The target is a DUF3263 domain-containing protein from Actinomycetes, possibly just one domain of it: MTWLNPISIERLIDFAAAHPGPVVGAVDEAVRKDFGISPARYLQLLNRAIETPEALEHDPQTTYRLRRINEQRARTREARLGHL

The starting binder is a nanobody (VHH): ELQLVESGGGLVQAGGSLTVSCAASGFYFELYLMGWSRQAPGKERELVAGISINGKTKYADTVKGRFTISRDNAKNTLYLQMNSLKPEDTAMYYCARIRGPSGSGSFTPDYWGQGTQVTVSG

The two are predicted to dock like this:
């Protein structure tokens, strides 16, 4: 059996590689068109996908870049809370 | 640890219905294509139904119109509703985690559970 272009870890990573900026404006619309899901859902799936071994096997550069972005955002959030 | 645990198999008369379930753990269930494979005695394991991350489904021609695959990502559970069962459907049914396409768009399972036996008599 075959599928035509299903959502997968590899597709989520490939889209992120092609759109390195924030998911707003034209990228927001591209997510809805390409995946048929909301940008919030896309980001939720992407954030989990980058933690998988499949993402590293497929595109280690993009995967590590996205992991570093998430780590930086987490450090900024913790610094704000600790600042209280 | 990755686990796929099937349940709900049993003996059913031809023309009957049965639902099998698969409990998944140890991985982000919602990120994977999932499917049901079956293996009859003396035959190779075959993928009979699959479901994508966003709920798109595919079926082998031999079960199309009779079987329905579904998933509940909140419960990490995969289902197969089997209607109009035939003796030819007698097999061990395995929950399968499916890797994305390799080459011609075919998908290959990379993990299976222990299976649940479905036996169709009459």
């Amino acid at each position: 059996m075959t599928w035509l272009n299903p959502i997968s870890i590899e597709r989520l990573i490939d889209f992120a590689a092609a759109h390195p900026g924030p998911v707003v404006g034209a990228v927001d619309e591209a997510v809805r068109k390409d995946f048929g899901i909301s940008p919030a859902r896309y980001l939720q799936l992407l954030n989990r996908a980058i933690e998988t071994p499949e993402a590293l096997e497929h595109d280690p550069q993009t995967t590590y870049r996205l992991r570093r972005i998430n780590e930086q955002r987490a450090r900024t959030r913790e610094a704000r809370l600790g600042h209280l | 640890e990755l686990q796929l645990v099937e349940s709900g198999g049993g003996l059913v008369q031809a023309g009957g219905s049965l639902t099998v379930s698969c409990a998944a753990s140890g991985f982000y269930f919602e990120l994977y294509l999932m499917g049901w494979s079956r293996q009859a005695p003396g035959k190779e394991r075959e993928l009979v139904a699959g479901i994508s991350i966003n709920g798109k489904t595919k079926y082998a021609d031999t079960v199309k119109g009779r079987f329905t695959i579904s998933r509940d990502n909140a419960k990490n559970t995969l289902y197969l509703q089997m209607n109009s069962l035939k003796p030819e459907d007698t097999a061990m049914y395995y929950c399968a985690r499916i890797r994305g396409p390799s080459g011609s768009g075919s998908f290959t399972p990379d993990y299976w559970g222990q299976g649940t036996q479905v036996t169709v008599s009459g």

The site combines the target's N-terminal loop, including Met1, Trp3, Pro6 and Ile7, with a helical surface where nonpolar Ile9, Leu45 and Ala49 lie near charged Arg41, Arg48 and Glu54. Residues are numbered sequentially along each chain, not by an antibody scheme. All structures and binding effects are computed predictions, with no experimental measurements behind them.

What does R99K do in CDR3, where the binder's Arg99 forms a salt bridge with target Glu57? Predicted binding is about the same, so the starting design stays. Lysine keeps the positive charge and the bridge, which probably explains the tie.

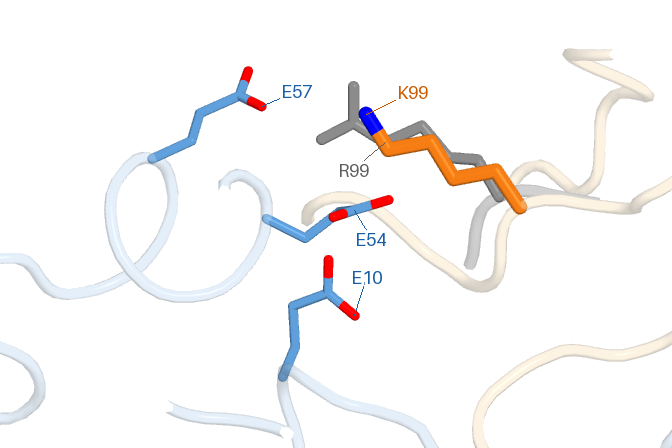
R99K is shown near target Glu10, Glu54 and Glu57, with the old side chain gray, the new one orange and the target's residues blue. The close-ups each come from a single predicted structure, whose polar contacts are dashed; the text counts only contacts that most of the models share.

How does S52Y fare in CDR2, where the binder's Ser52 only grazes target Pro6? The modelled interaction gets weaker, and serine stays. The variant cannot be placed reliably on the target, so crowding by the large ring is only a possible explanation.

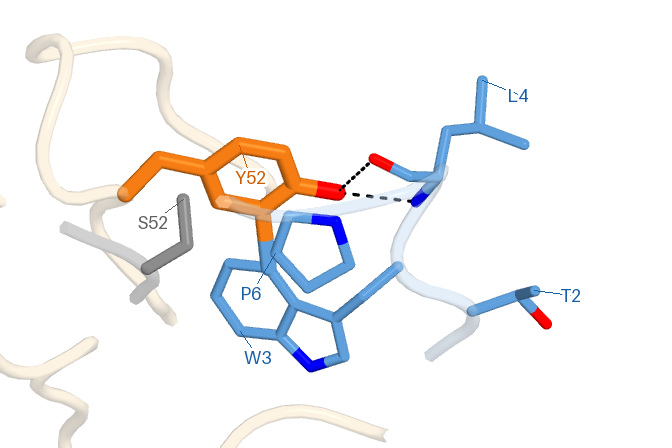
S52Y is shown with target Thr2, Trp3, Leu4 and Pro6.

What follows from L31R in CDR1, where the binder's Leu31 rests against target Ile9, Leu45, Arg48 and Ala49? Predicted binding is much weaker, and the substitution is dropped. No dependable pose emerges, but a positive charge probably suits neither this nonpolar patch nor the neighboring target Arg48.

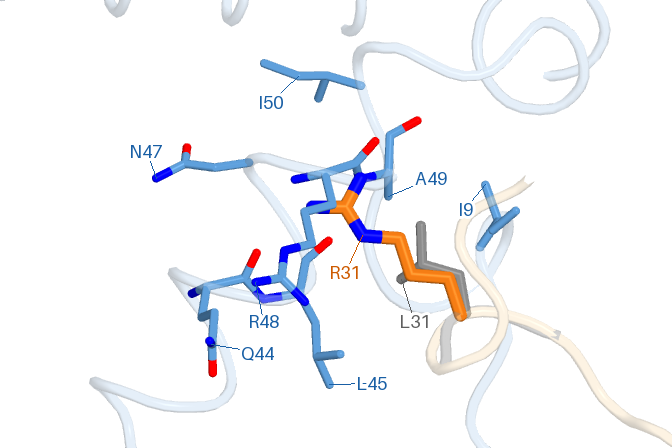
The L31R variant is laid onto the earlier design's pose, near target Ile9, Leu45, Arg48 and Ala49.

What if S52R puts arginine where the binder's serine brushes target Pro6? It comes out far behind in the prediction and is set aside. Its placement is uncertain, though this result and the tyrosine result both suggest limited room.

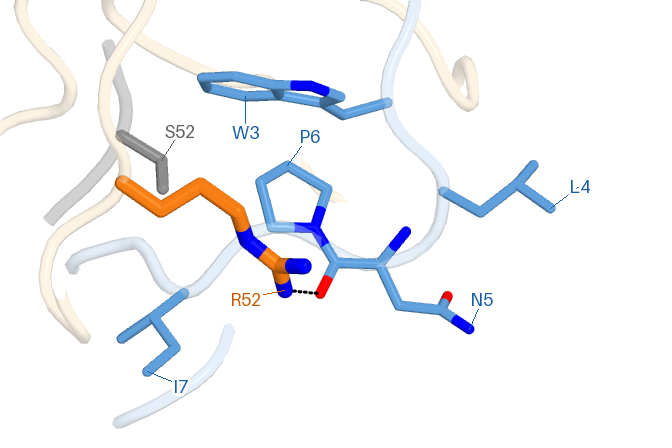
S52R appears beside the target stretch from Trp3 to Ile7.

What happens when F107G removes the CDR3 ring that lies against target Trp3 and Pro6? The modelled interaction gets much stronger, making this the best design so far. Gly107 has no steady contact of its own, but the binder gains elsewhere: Gly103 makes a backbone-to-backbone hydrogen bond with target Asn5, Ser104 meets target Leu4, and Lys58 hydrogen-bonds to the backbone of target Thr2. Losing the ring may let CDR3 settle along the target's loop. A side chain can touch the target and still obstruct a better arrangement.

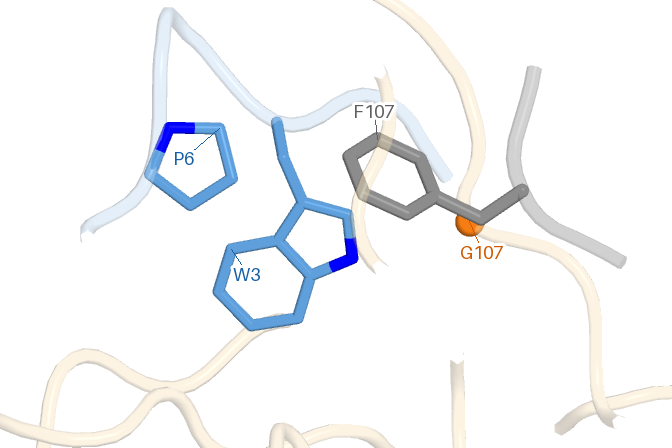
F107G is shown with target Trp3 and Pro6.

What does R99N do, now that the binder's Arg99 forms a salt bridge with target Glu10 and leans on target Glu54? The predicted effect is strongly negative, so arginine stays. There is no trustworthy pose to inspect. Since lysine is tolerated in the starting design, a long, positive side chain probably matters beside these acidic residues.

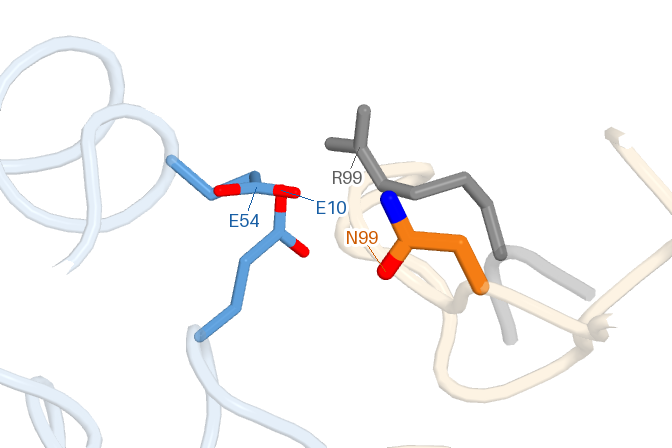
R99N is shown with target Glu10 and Glu54.

How does G103M affect CDR3, where Gly103 shares a backbone hydrogen bond with target Asn5? Predicted binding is weaker, and glycine is kept. Methionine loses that bond and only skims target Asn5 and Pro6, although the binder's Ser104 gains a bond to the backbone of target Asn5. Glycine may permit a loop shape that methionine disfavors.

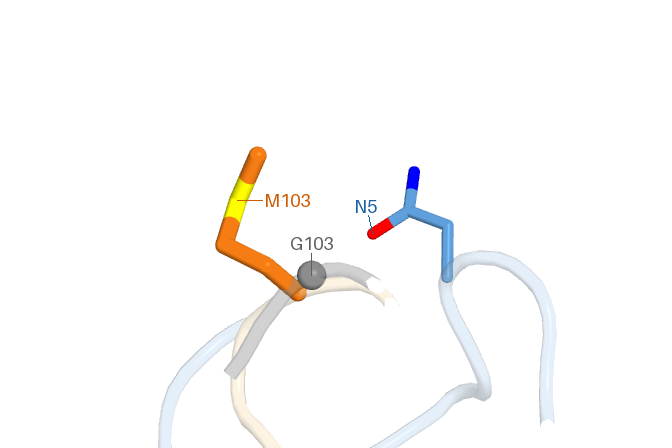
G103M appears next to target Asn5.

What comes of G105Y, at a CDR3 glycine whose backbone hydrogen-bonds to that of target Trp3? It comes out behind the best design so far in the prediction. Tyrosine contacts target Met1 and Trp3, but the backbone bond disappears. The binder also loses the contacts of Ser52 with target Trp3, Gly103 with target Asn5 and Ser104 with target Leu4. The new packing apparently cannot repay that disruption.

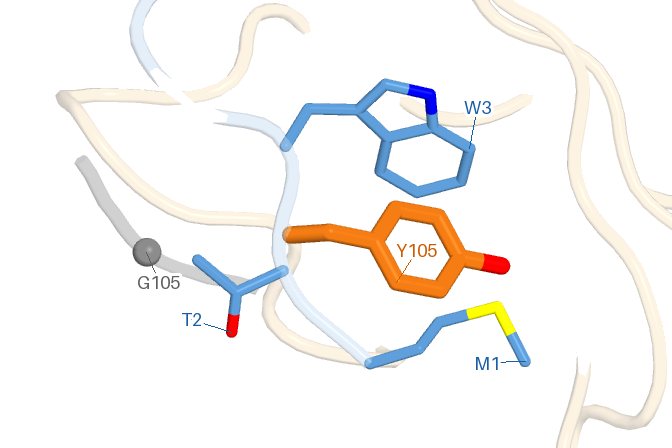
G105Y is shown with target Met1, Thr2 and Trp3, with the old binder laid onto the new pose.

What is the effect of N54E in CDR2, where the binder's Asn54 touches target Ile7? The modelled interaction is essentially unchanged, and asparagine stays. Glutamate touches the same residue, suggesting that this contact depends little on charge.

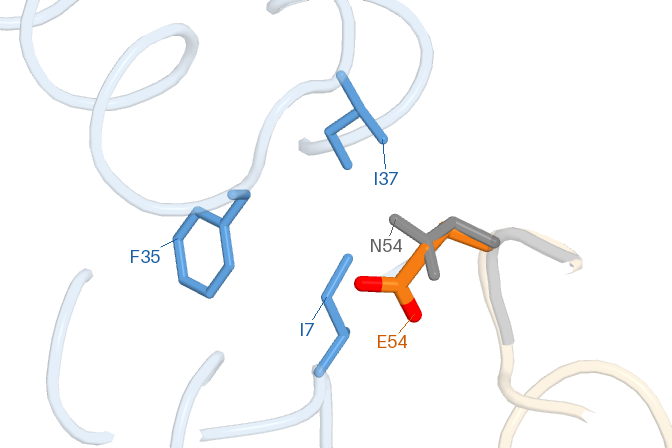
N54E is shown with target Ile7, Phe35 and Ile37.

How does Y32T fare in CDR1, where the binder's Tyr32 lies against target Ile9 and Glu54 and hydrogen-bonds to the latter? Predicted binding is much weaker, so tyrosine is retained. Threonine holds no lasting contact. The binder's Glu30 loses its salt bridge to target Arg41, and both Glu30 and Leu31 leave target Leu45. New contacts from binder Tyr28 to target Thr52 and binder Pro101 to target Ser8 do not compensate. The tyrosine at position 32 probably helps seat CDR1 as a whole.

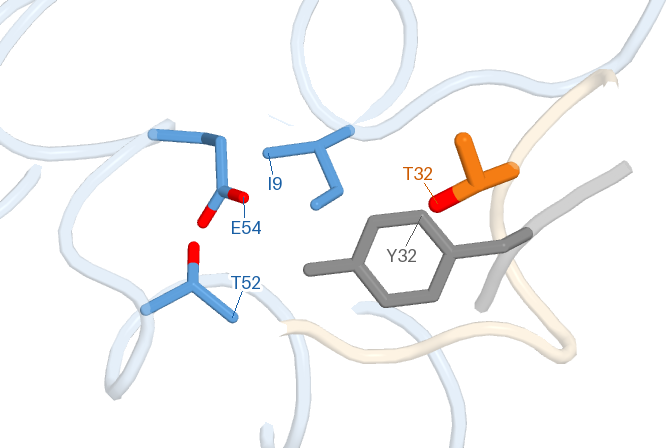
Y32T is shown with target Ile9, Thr52 and Glu54.

What does I53V do in CDR2, where the binder's Ile53 sits against target Ile7 and Leu45? The predicted effect is positive, and the substitution joins F107G in the best design so far. Valine touches the same residues, so the contacts do not explain the gain. Being one carbon smaller, it may fit more comfortably.

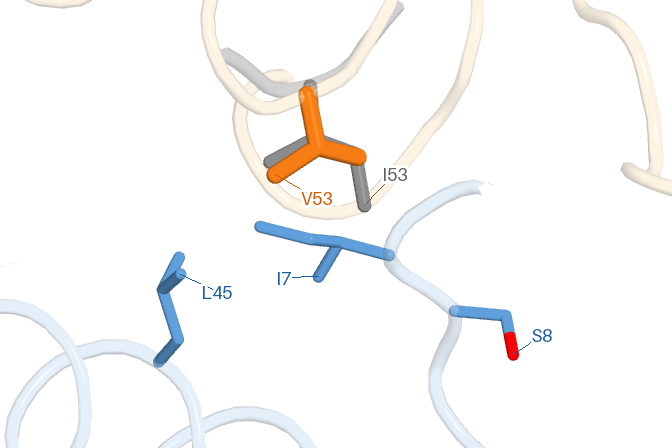
I53V is shown with target Ile7, Ser8 and Leu45.

What if G107V adds a side chain where the binder's glycine now just reaches target Trp3? The designs come out about level in the prediction, and glycine stays. Valine makes fuller contact with target Trp3. The earlier gain at this position therefore seems to come from removing phenylalanine's bulk more than from glycine's special flexibility.

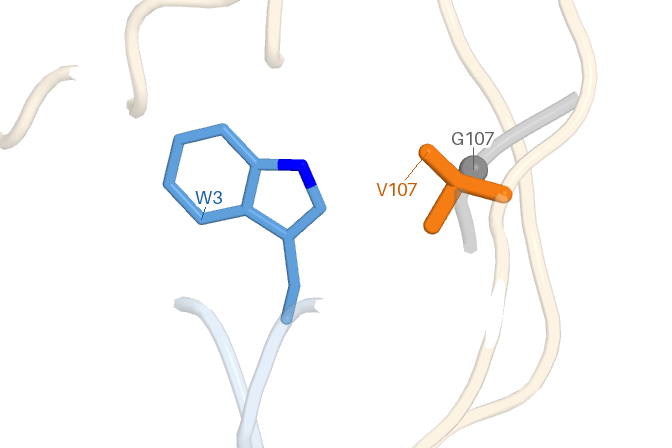
G107V appears beside target Trp3.

How does S106T affect CDR3, where Ser106 hydrogen-bonds to the backbone of target Met1? Predicted binding hardly moves, so the best design so far is unchanged. Threonine gives up the bond and lightly touches target Met1, Thr2 and Trp3, suggesting that the bond contributes little.

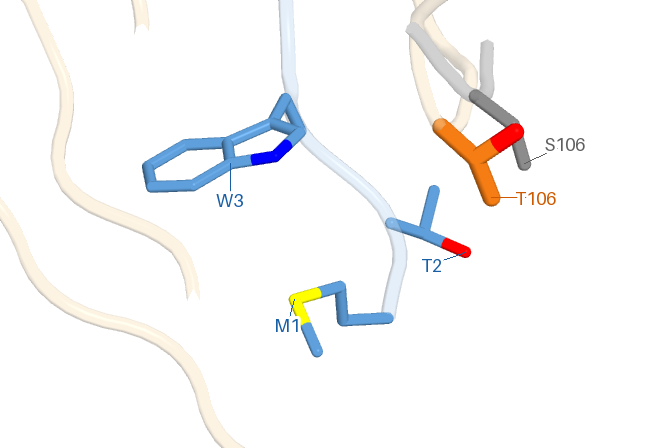
S106T is shown with target Met1, Thr2 and Trp3.

What do G100L, S102G and S106T do together in CDR3, where Gly100 and Ser102 have no stable contact and Ser106 bonds to the backbone of target Met1? The combination comes out ahead in the prediction, and all three are carried forward. Leu100 nestles against target Trp3 and Pro6, Gly102 has no steady contact, and Thr106 grazes the target's N-terminus. The binder's Pro101 trades target Pro6 for Glu10, and its Ser104 bonds to the backbone of target Asn5. Leucine's nonpolar packing is a plausible contributor, but only S106T has been tried alone, so no single substitution can take the credit.

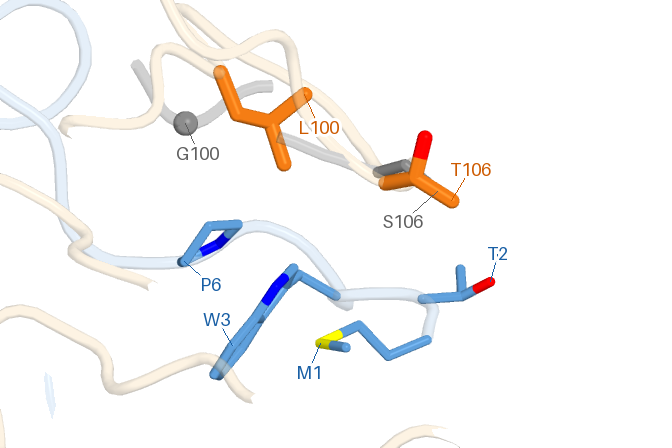
S106T and G100L are shown with target Met1, Thr2, Trp3 and Pro6.

What follows from S104Y, where the binder's serine touches target Leu4 and bonds to the backbone of target Asn5? The predicted effect is about neutral, and serine stays. Tyrosine lies against target Thr2 and Leu4, while the hydrogen bond and the contact of binder Pro101 with target Glu10 are lost. The gains and losses may cancel.

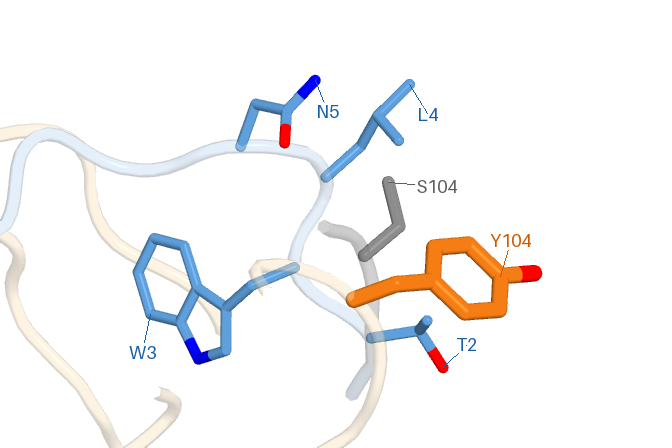
S104Y is shown along the target stretch from Thr2 to Asn5.

What happens when G105A adds a methyl group to the binder glycine that pairs with the backbone of target Trp3? The modelled interaction gets weaker, so glycine remains. Alanine keeps that bond, but the binder's Pro101, Gly103 and Ser104 lose their respective contacts with target Glu10, Asn5 and Leu4. Both alanine and tyrosine disturb neighboring contacts, suggesting that the loop's shape relies on glycine here.

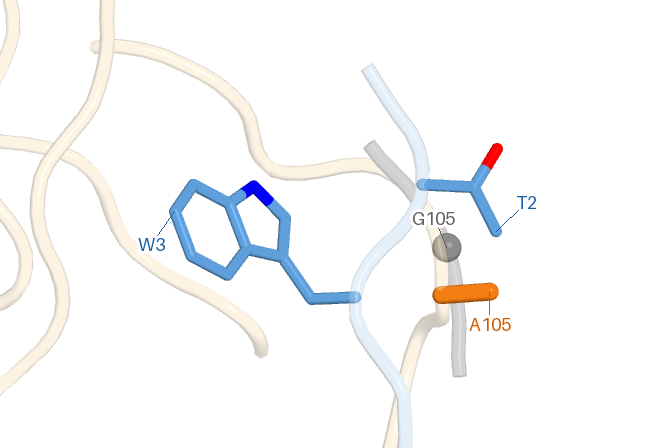
G105A is shown with target Thr2 and Trp3.

How does S52Y fare in the best design so far, where the binder's Ser52 rests against target Trp3? Predicted binding is much weaker, and serine is kept. Tyrosine contacts target Trp3 and Pro6 and bonds to the backbone of target Leu4. However, binder Asn54 leaves target Ile7, binder Lys58 loses its packing against target Thr2, and binder Ser104 loses its bond to target Asn5. In keeping with the earlier trials at this position, bulk seems to displace the surrounding interface.

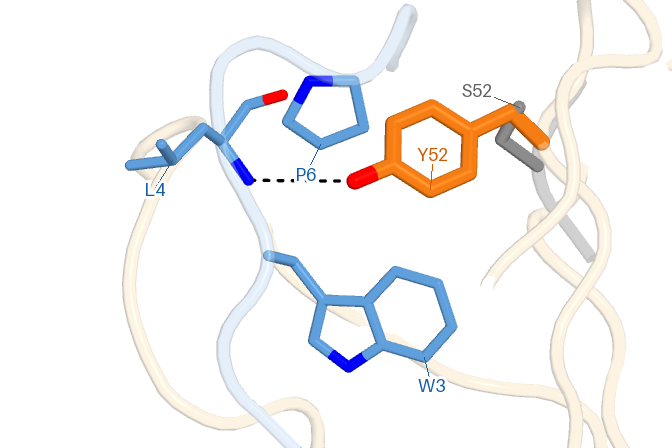
S52Y is shown with target Trp3, Leu4 and Pro6.

What does L31D do where the binder's leucine meets target Ile9, Leu45, Arg48 and Ala49? It comes out far behind in the prediction and is dropped. No reliable pose is found. With both charges faring poorly, the likely requirement is a nonpolar side chain, despite the nearby target Arg48.

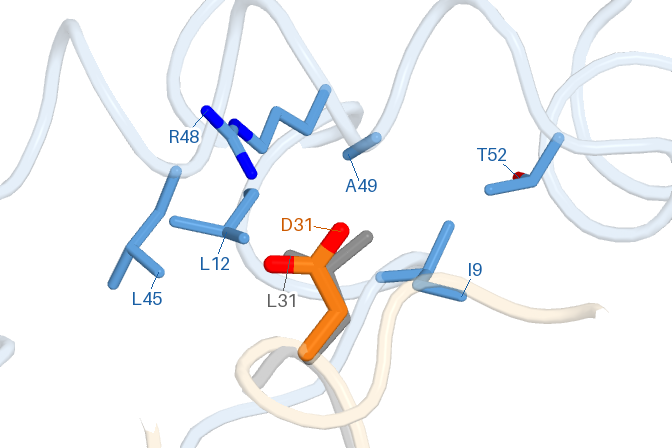
The L31D variant is laid onto the earlier design's pose, near target Ile9, Leu45, Arg48 and Ala49.

What comes of T106L, where the binder's threonine skims target Met1, Thr2 and Trp3? The modelled interaction stays about as strong, and threonine is retained. Leucine sits more firmly against target Met1 and Thr2, but packing against a possibly mobile chain end may be worth little.

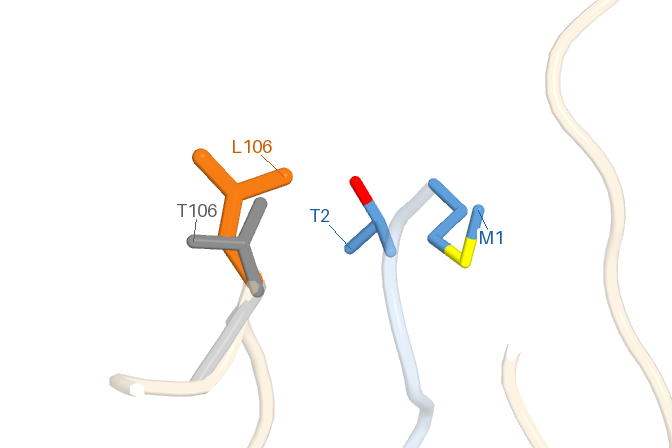
T106L is shown with target Met1 and Thr2.

The best design overall carries I53V, G100L, S102G, S106T and F107G. Its interface is modelled with confidence, and its predicted binding is much stronger than that of the starting design: ELQLVESGGGLVQAGGSLTVSCAASGFYFELYLMGWSRQAPGKERELVAGISVNGKTKYADTVKGRFTISRDNAKNTLYLQMNSLKPEDTAMYYCARIRLPGGSGTGTPDYWGQGTQVTVSG

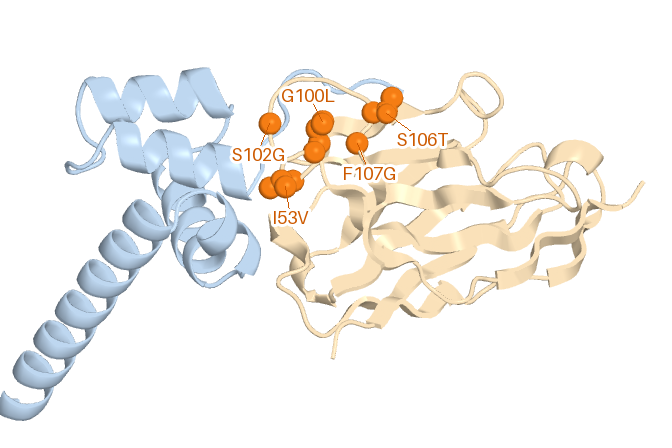
The whole final complex shows the target in pale blue and the binder in pale orange, with side chains that differ from the start as orange spheres.

On the target's helical surface, the predictions favor a binder with nonpolar Leu31 against target Ile9, Leu45 and Ala49, and aromatic Tyr32 reaching target Ile9 and Glu54. They also favor a long, positive side chain at binder position 99, near the target's glutamates. Salt bridges from binder Glu30 to target Arg41 and Arg48, and from binder Arg97 to target Glu54, complete this surface, though neither position is tested by substitution.

Along the target's N-terminal loop, the predictions favor a close fit: small Ser52 and compact, nonpolar Val53 in CDR2, with Gly103 and Gly105 in CDR3 bonding backbone to backbone. Glycine or valine suits binder position 107, and Leu100 is favored as part of a combination with Gly102 and Thr106. Binder positions 54, 104 and 106 tolerate the substitutions tried. The changes to avoid in the binder are charge at 31, a short threonine at 32, bulk at 52 or 107, neutral asparagine at 99, and side chains at 103 or 105. Added contacts are not enough to strengthen predicted binding when they cost the contacts around them.